# Fitting a minibinder to a DUF7684 domain-containing protein

The surface in question on this bacterial DUF7684 domain-containing protein combines a threonine-rich strand with neighbouring helices and loops. It offers a mixture of acidic, polar and hydrophobic side chains to a helical minibinder of 78 residues.

Target sequence, possibly one domain of the protein: MKPRKVIIATDKEYSDEYEYILDDLFKRKIDLFCAWGKYCGQWDTAMDLFITDPKRMDEEHHITTTCHNDEPFDDVLNMAELWFSEKRGNEVEIIKL

Starting binder sequence: NKYSKEELEKRVKEIVELQKKAIKKYIKKVKEGEDTEKALEIYYELKEVQEKLIKGKIKDYDEAFKKLEEIKEAIEKL

All structures and binding outcomes here are computed rather than measured. Each variant is built on and compared with the best design so far, called the working design, and substitutions always refer to the binder. The starting design has no reliably predicted position on the target.

## 1. p.Tyr26Glu, p.Gln50Glu and p.Glu51Lys

Problem: Assume p.Tyr26Glu is introduced in helix 1, with p.Gln50Glu and p.Glu51Lys in helix 2. None of the old residues has assignable contacts. Is binding predicted to drop?

Solution: Yes, it is predicted to drop. The binder's placement remains uncertain, so contacts cannot explain why. The starting design stays.

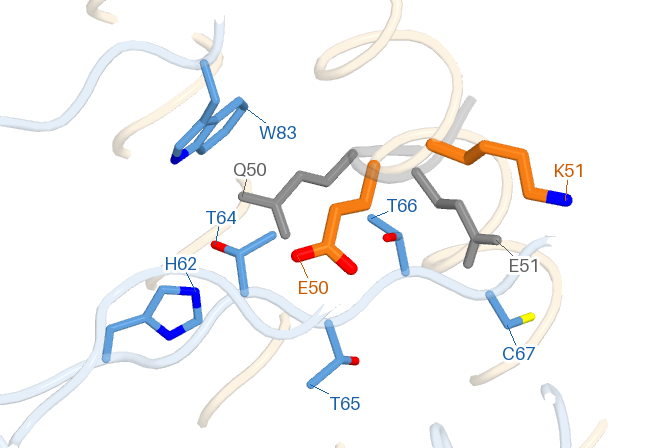
Substitutions p.Gln50Glu and p.Glu51Lys near target Thr64, Thr66 and Trp83, with old side chains gray, new ones orange and target residues blue. Here and below, any dashes link polar atoms that lie close in one sampled model; the text goes by what most predictions agree on, which may be fewer bonds.

## 2. p.Val30Met

Problem: Binder Val30, in helix 1, has no established partner. Compare the p.Val30Met variant with the working design: which is predicted to bind more tightly?

Solution: Neither; they look equivalent. The longer side chain leaves the binding mode unresolved and is not kept.

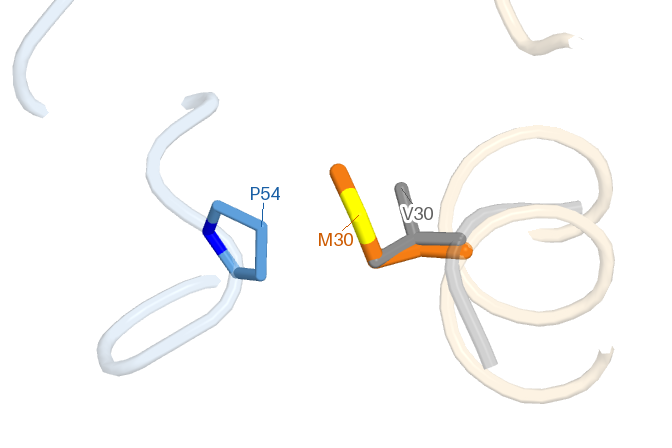
Substitution p.Val30Met beside target Pro54.

## 3. p.Ile23Leu, p.Ile54Val and p.Lys57Thr

Problem: After p.Ile23Leu in helix 1, p.Ile54Val in helix 2 and p.Lys57Thr in a loop, all at positions without defined contacts, how well is the binder expected to bind?

Solution: Probably less well than before. There is still no dependable complex to interpret, and the variant is set aside.

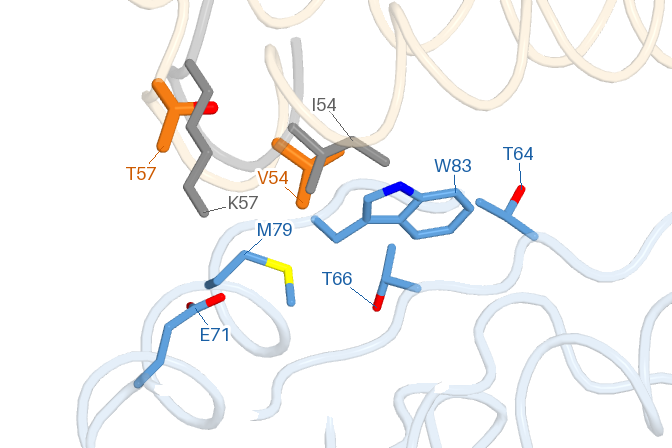
Substitutions p.Ile54Val and p.Lys57Thr with target Glu71, Met79 and Trp83.

## 4. p.Lys47Arg, p.Glu51His and p.Ile54Val

Problem: Here p.Lys47Arg, p.Glu51His and p.Ile54Val alter helix 2 residues whose partners are unknown. Does this variant show enhanced predicted affinity over the working design?

Solution: No, diminished. With its position on the target still in doubt, the cause is unclear. Nothing carries forward.

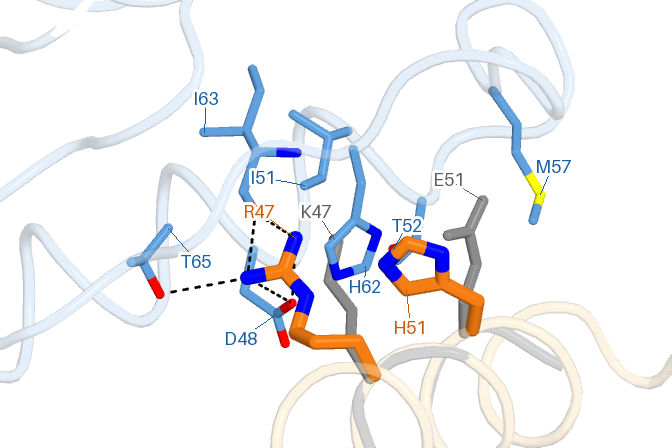
Substitutions p.Lys47Arg and p.Glu51His near target Asp48, His62 and Thr65, with the old binder overlaid on the new pose.

## 5. p.Glu51Met

Problem: Binder Glu51, in helix 2, has no settled contacts. Put plainly, is p.Glu51Met predicted to help or harm binding?

Solution: Neither, really. The methionine rests against target Thr66, but that contact brings no clear advantage, so glutamate stays.

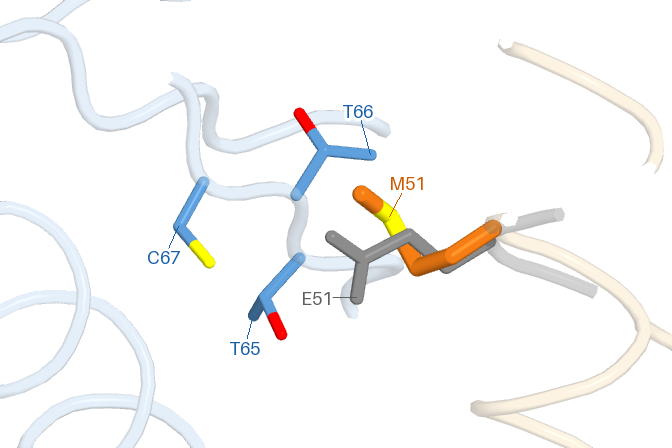
Substitution p.Glu51Met beside target Thr65, Thr66 and Cys67.

## 6. p.Val12Ala, p.Ile27Lys and p.Ile54Met

Problem: Assume p.Val12Ala and p.Ile27Lys enter helix 1 and p.Ile54Met enters helix 2, replacing residues without reliable contacts. Is binding predicted to drop?

Solution: No, it is predicted to rise greatly, and this becomes the working design. Binder Met54 nestles among target Thr64, Thr66, Met79 and Trp83, while binder Ala12 meets target Phe84. Binder Lys27 lies against target Thr52 and hydrogen-bonds to the backbone of target Ile51 and Arg56. Flexible methionine may fit where branched isoleucine cannot, though any of the three substitutions could contribute.

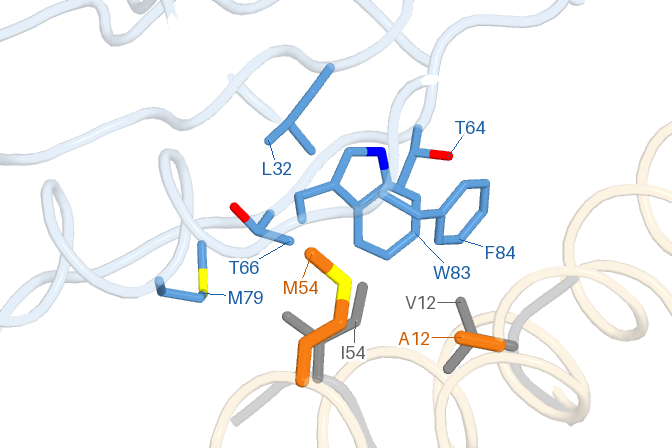
Substitutions p.Ile54Met and p.Val12Ala with target Thr64, Thr66, Met79, Trp83 and Phe84.

## 7. p.Lys13Ile

Problem: Binder Lys13, in helix 1, leans on target Phe84. Between the p.Lys13Ile variant and the working design, which is predicted to bind more tightly?

Solution: Neither stands out, so lysine stays. Isoleucine touches the same ring, suggesting that either side chain supplies enough hydrocarbon for this contact.

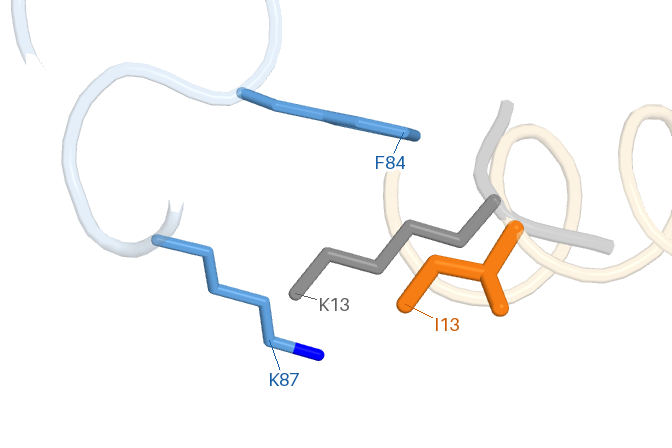
Substitution p.Lys13Ile near target Phe84 and Lys87.

## 8. p.Glu9Tyr, p.Val30Met and p.Lys47Ser

Problem: In helix 1, binder Glu9 touches target Phe84 and binder Val30 touches target Pro54. Binder Lys47 forms salt bridges with target Asp44 and Asp48 and hydrogen-bonds to target Thr65. After p.Glu9Tyr, p.Val30Met and p.Lys47Ser, how well is the binder expected to bind?

Solution: Probably far less well, and the variant is dropped. Methionine preserves the proline contact, but tyrosine only grazes the target and serine has no stable partner. Losing a positive charge beside the aspartates is a plausible cause, though not isolated here.

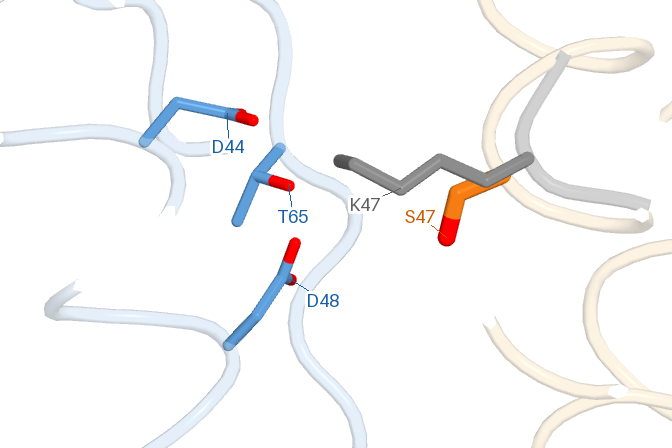
Substitution p.Lys47Ser with target Asp44, Asp48 and Thr65.

## 9. p.Tyr26Ser, p.Val30Leu and p.Met54Leu

Problem: Binder Tyr26 and Val30 touch target Thr52 and Pro54 respectively, and binder Met54 fills the pocket beside target Trp83. Do p.Tyr26Ser, p.Val30Leu and p.Met54Leu together enhance predicted affinity?

Solution: No, it is sharply diminished, and the working design stands. Binder Leu30 still reaches the proline, but Ser26 loses its partner and Leu54 retains only target Trp83. Binder Ala12 and Lys27 also lose contacts, so poorer packing on both helices may be responsible.

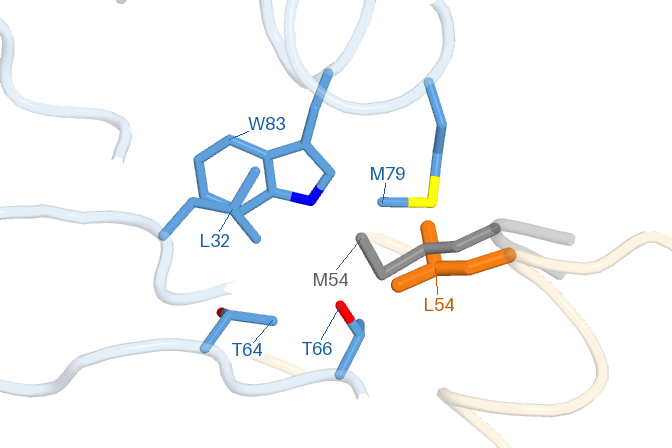
Substitution p.Met54Leu among target Leu32, Thr64, Thr66, Met79 and Trp83.

## 10. p.Lys20Ser, p.Glu51Met and p.Lys55Thr

Problem: Binder Lys20, in helix 1, rests on target His62. In helix 2, binder Glu51 skims target Cys67, while binder Lys55 hydrogen-bonds to that cysteine's backbone, touches target His68 and pairs with target Glu71. Are p.Lys20Ser, p.Glu51Met and p.Lys55Thr predicted to help or harm?

Solution: They harm predicted binding considerably and are discarded. The methionine meets target Thr66 and His68, but serine and threonine hardly reach the surface. The lysines' lost contacts, including the salt bridge to target Glu71, may outweigh the added packing.

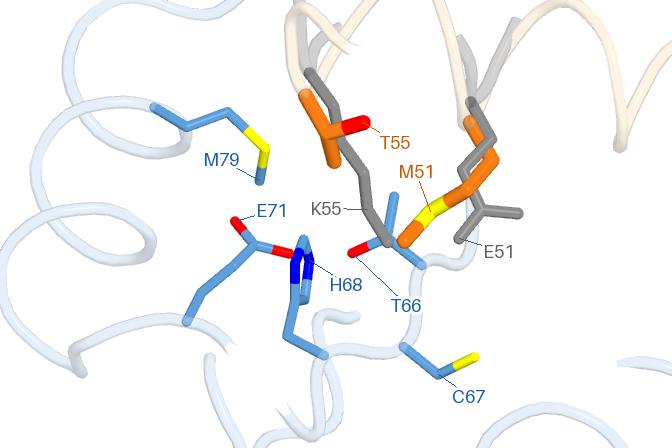
Substitutions p.Lys55Thr and p.Glu51Met with target Thr66, Cys67, His68 and Glu71.

## 11. p.Val49Ile

Problem: Binder Val49, in helix 2, makes no lasting contact with the target. Assume p.Val49Ile is introduced. Is binding predicted to drop?

Solution: No, it is predicted to rise substantially, giving a new working design. Isoleucine has no regular partner either, so the effect appears indirect. Binder Tyr43, Glu51 and Met54 gain packing against target Thr52, Thr66 and Leu32 respectively, although binder Ile23 and Lys47 give up some contact. The extra carbon may adjust how the helices sit together.

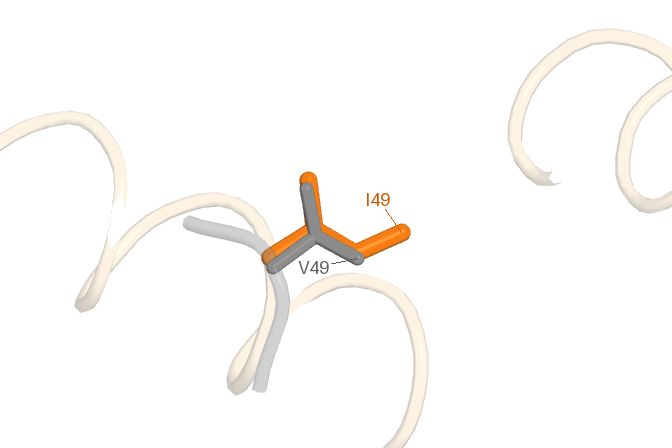
Substitution p.Val49Ile, with no target residue near enough to draw.

## 12. p.Glu9Lys, p.Tyr44Arg and p.Met54Val

Problem: Binder Glu9 touches target Phe84 near the like-charged target Glu86. In helix 2, binder Tyr44 brushes target Asp48 and binder Met54 occupies its pocket. Compare a variant carrying p.Glu9Lys, p.Tyr44Arg and p.Met54Val with the working design: which is predicted to bind more tightly?

Solution: The working design, by a wide margin, so it stays. Lysine keeps the phenylalanine contact, arginine finds no steady partner, and valine reaches only target Met79 and Trp83. An underfilled pocket could outweigh any relief from charge repulsion.

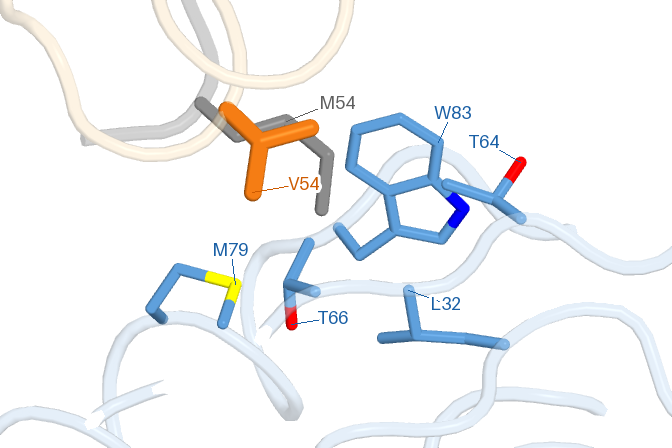
Substitution p.Met54Val among target Leu32, Thr64, Thr66, Met79 and Trp83.

## 13. p.Lys13Leu, p.Lys20His and p.Lys24Tyr

Problem: Along helix 1, binder Lys13 touches target Phe84 and binder Lys24 grazes target Glu59. Binder Lys20 lies across target Glu60, His61 and His62, hydrogen-bonding to the backbone of the first. After p.Lys13Leu, p.Lys20His and p.Lys24Tyr, how does predicted binding fare?

Solution: Probably much worse than before, so none is kept. Leucine preserves its contact and tyrosine gains target Met57, but histidine loses the hydrogen bond and target His61. Removing three lysines may also weaken attraction to this acidic surface.

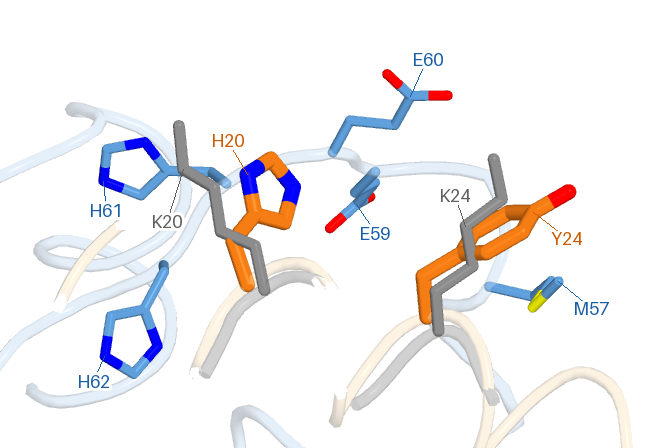
Substitutions p.Lys20His and p.Lys24Tyr with target Met57, Glu59, Glu60, His61 and His62.

## 14. p.Lys20Leu, p.Ile23Leu and p.Gln50Leu

Problem: Binder Lys20 contacts the target loop from Glu60 to His62. Binder Ile23 only skims target Ile51, Thr52 and His62, and binder Gln50 scarcely reaches target Thr64 and Trp83. Does the variant with p.Lys20Leu, p.Ile23Leu and p.Gln50Leu show enhanced predicted affinity?

Solution: Yes, enhanced, and it becomes the working design. Binder Leu20 keeps the loop packing without the hydrogen bond. Binder Leu23 settles on target Thr52 and Met57, and binder Leu50 on target Thr64. Turning glancing contacts into firmer nonpolar packing likely helps, though no leucine can be credited alone.

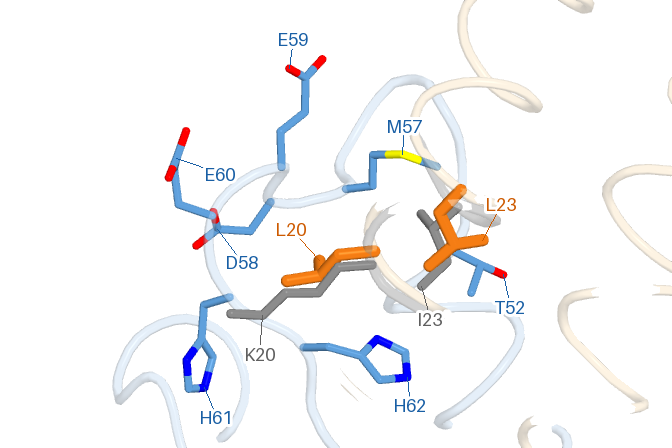
Substitutions p.Lys20Leu and p.Ile23Leu with target Thr52, Met57, Glu60, His61 and His62.

## 15. p.Tyr43His, p.Leu50Ser and p.Met54Asn

Problem: In helix 2, binder Tyr43 hydrogen-bonds to target Asp48 and His62, binder Leu50 covers target Thr64, and binder Met54 fills the pocket. Plainly, do p.Tyr43His, p.Leu50Ser and p.Met54Asn help or harm predicted binding?

Solution: They harm it greatly and are left behind. Histidine keeps target Asp48 and Thr52 but loses His62, serine makes only faint contact, and asparagine holds just target Trp83, with a hydrogen bond. These smaller polar side chains probably leave nonpolar surface poorly covered.

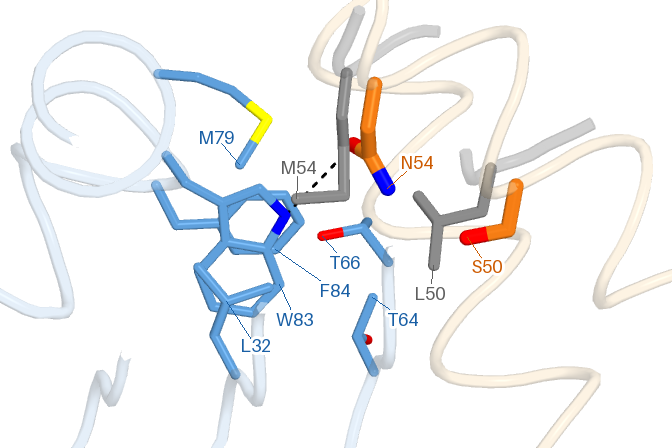
Substitutions p.Met54Asn and p.Leu50Ser with target Thr64, Met79, Trp83 and Phe84.

## 16. p.Met54Val

Problem: Binder Met54 touches target Leu32, Thr66, Met79, Trp83 and Phe84. Assume p.Met54Val is introduced alone. Is binding predicted to drop?

Solution: Yes, steeply, so methionine stays. Valine retains only target Met79 and Trp83. This time the loss belongs to one substitution, and the likely reason is that a short, branched side chain cannot span the pocket.

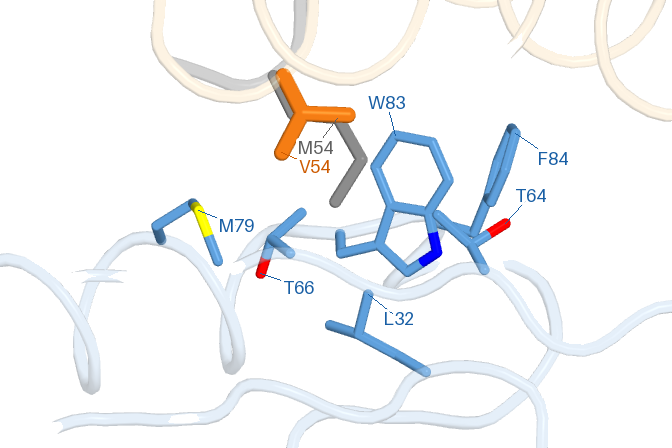
Substitution p.Met54Val among target Leu32, Thr66, Met79, Trp83 and Phe84.

## 17. p.Lys47Tyr

Problem: Binder Lys47 forms a salt bridge with target Asp44 and hydrogen-bonds to the side chain and backbone of target Thr65. Which is predicted to bind more tightly, the p.Lys47Tyr variant or the working design?

Solution: The working design, by far, and it is retained. The variant can no longer be placed reliably on the target. A bulky neutral ring presumably cannot replace lysine's slender chain and compact charged tip.

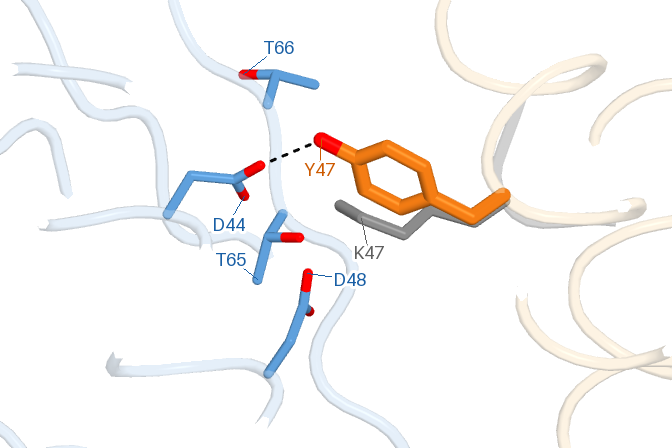
Substitution p.Lys47Tyr near target Asp44, Asp48, Thr65 and Thr66.

## 18. p.Lys5Met, p.Glu9Val and p.Lys27Ala

Problem: In helix 1, binder Lys5 touches target Leu82 and binder Glu9 hydrogen-bonds to the backbone of target Phe84. Binder Lys27 rests on target Met57 and pairs with target Glu59. After p.Lys5Met, p.Glu9Val and p.Lys27Ala, how well is the binder expected to bind?

Solution: Probably far less well, and the variant is dropped. Its binding mode becomes uncertain. Losing the salt bridge and hydrogen bond may loosen helix 1, but the individual effects cannot be separated.

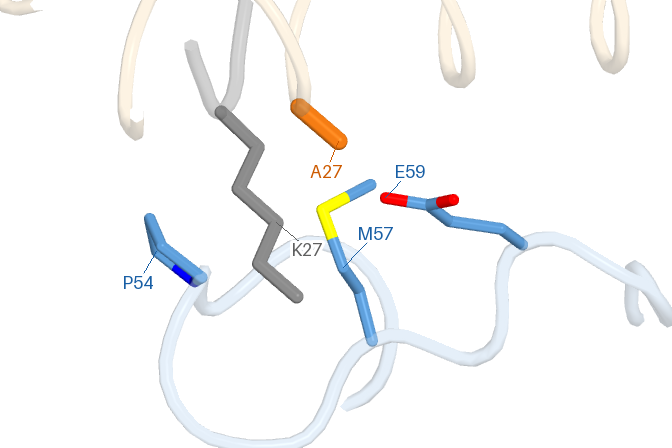
Substitution p.Lys27Ala near target Pro54, Met57 and Glu59.

## What this target wants from a binder

The best design is variant 14, which has a confidently modelled interface and is predicted to bind far better than the start. It carries p.Val12Ala, p.Lys20Leu, p.Ile23Leu, p.Ile27Lys, p.Val49Ile, p.Gln50Leu and p.Ile54Met.

Final binder sequence: NKYSKEELEKRAKEIVELQLKALKKYKKKVKEGEDTEKALEIYYELKEILEKLMKGKIKDYDEAFKKLEEIKEAIEKL

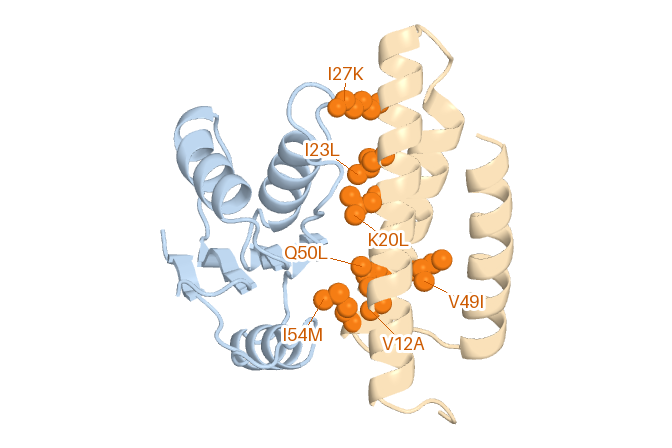
The final complex, with the target pale blue, the binder pale orange and side chains that differ from the start as orange spheres.

The clearest preferences lie on binder helix 2, where single substitutions isolate them. The predictions favor a long, flexible methionine at position 54, reaching target Leu32, Thr66, Met79, Trp83 and Phe84. They favor lysine at binder position 47, facing target Asp44 and Thr65, and isoleucine over valine at binder position 49, apparently as indirect support.

Evidence elsewhere comes from grouped substitutions. It favors leucines at binder positions 20, 23 and 50 for packing, and a small alanine at 12 beside target Trp83. It also supports keeping binder Tyr43 for its hydrogen bonds, binder Tyr26 against the target loop, and binder Lys27 and Lys55 opposite target Glu59 and Glu71 respectively.

The predictions discourage branched or polar replacements for binder Met54, neutral replacements for binder Lys47, and trimming interface side chains to serine. Extra hydrophobicity alone brings no predicted gain at binder positions 13 or 51. The favored binder packs closely against the target's nonpolar patches while keeping the lysines that pair with its acidic residues.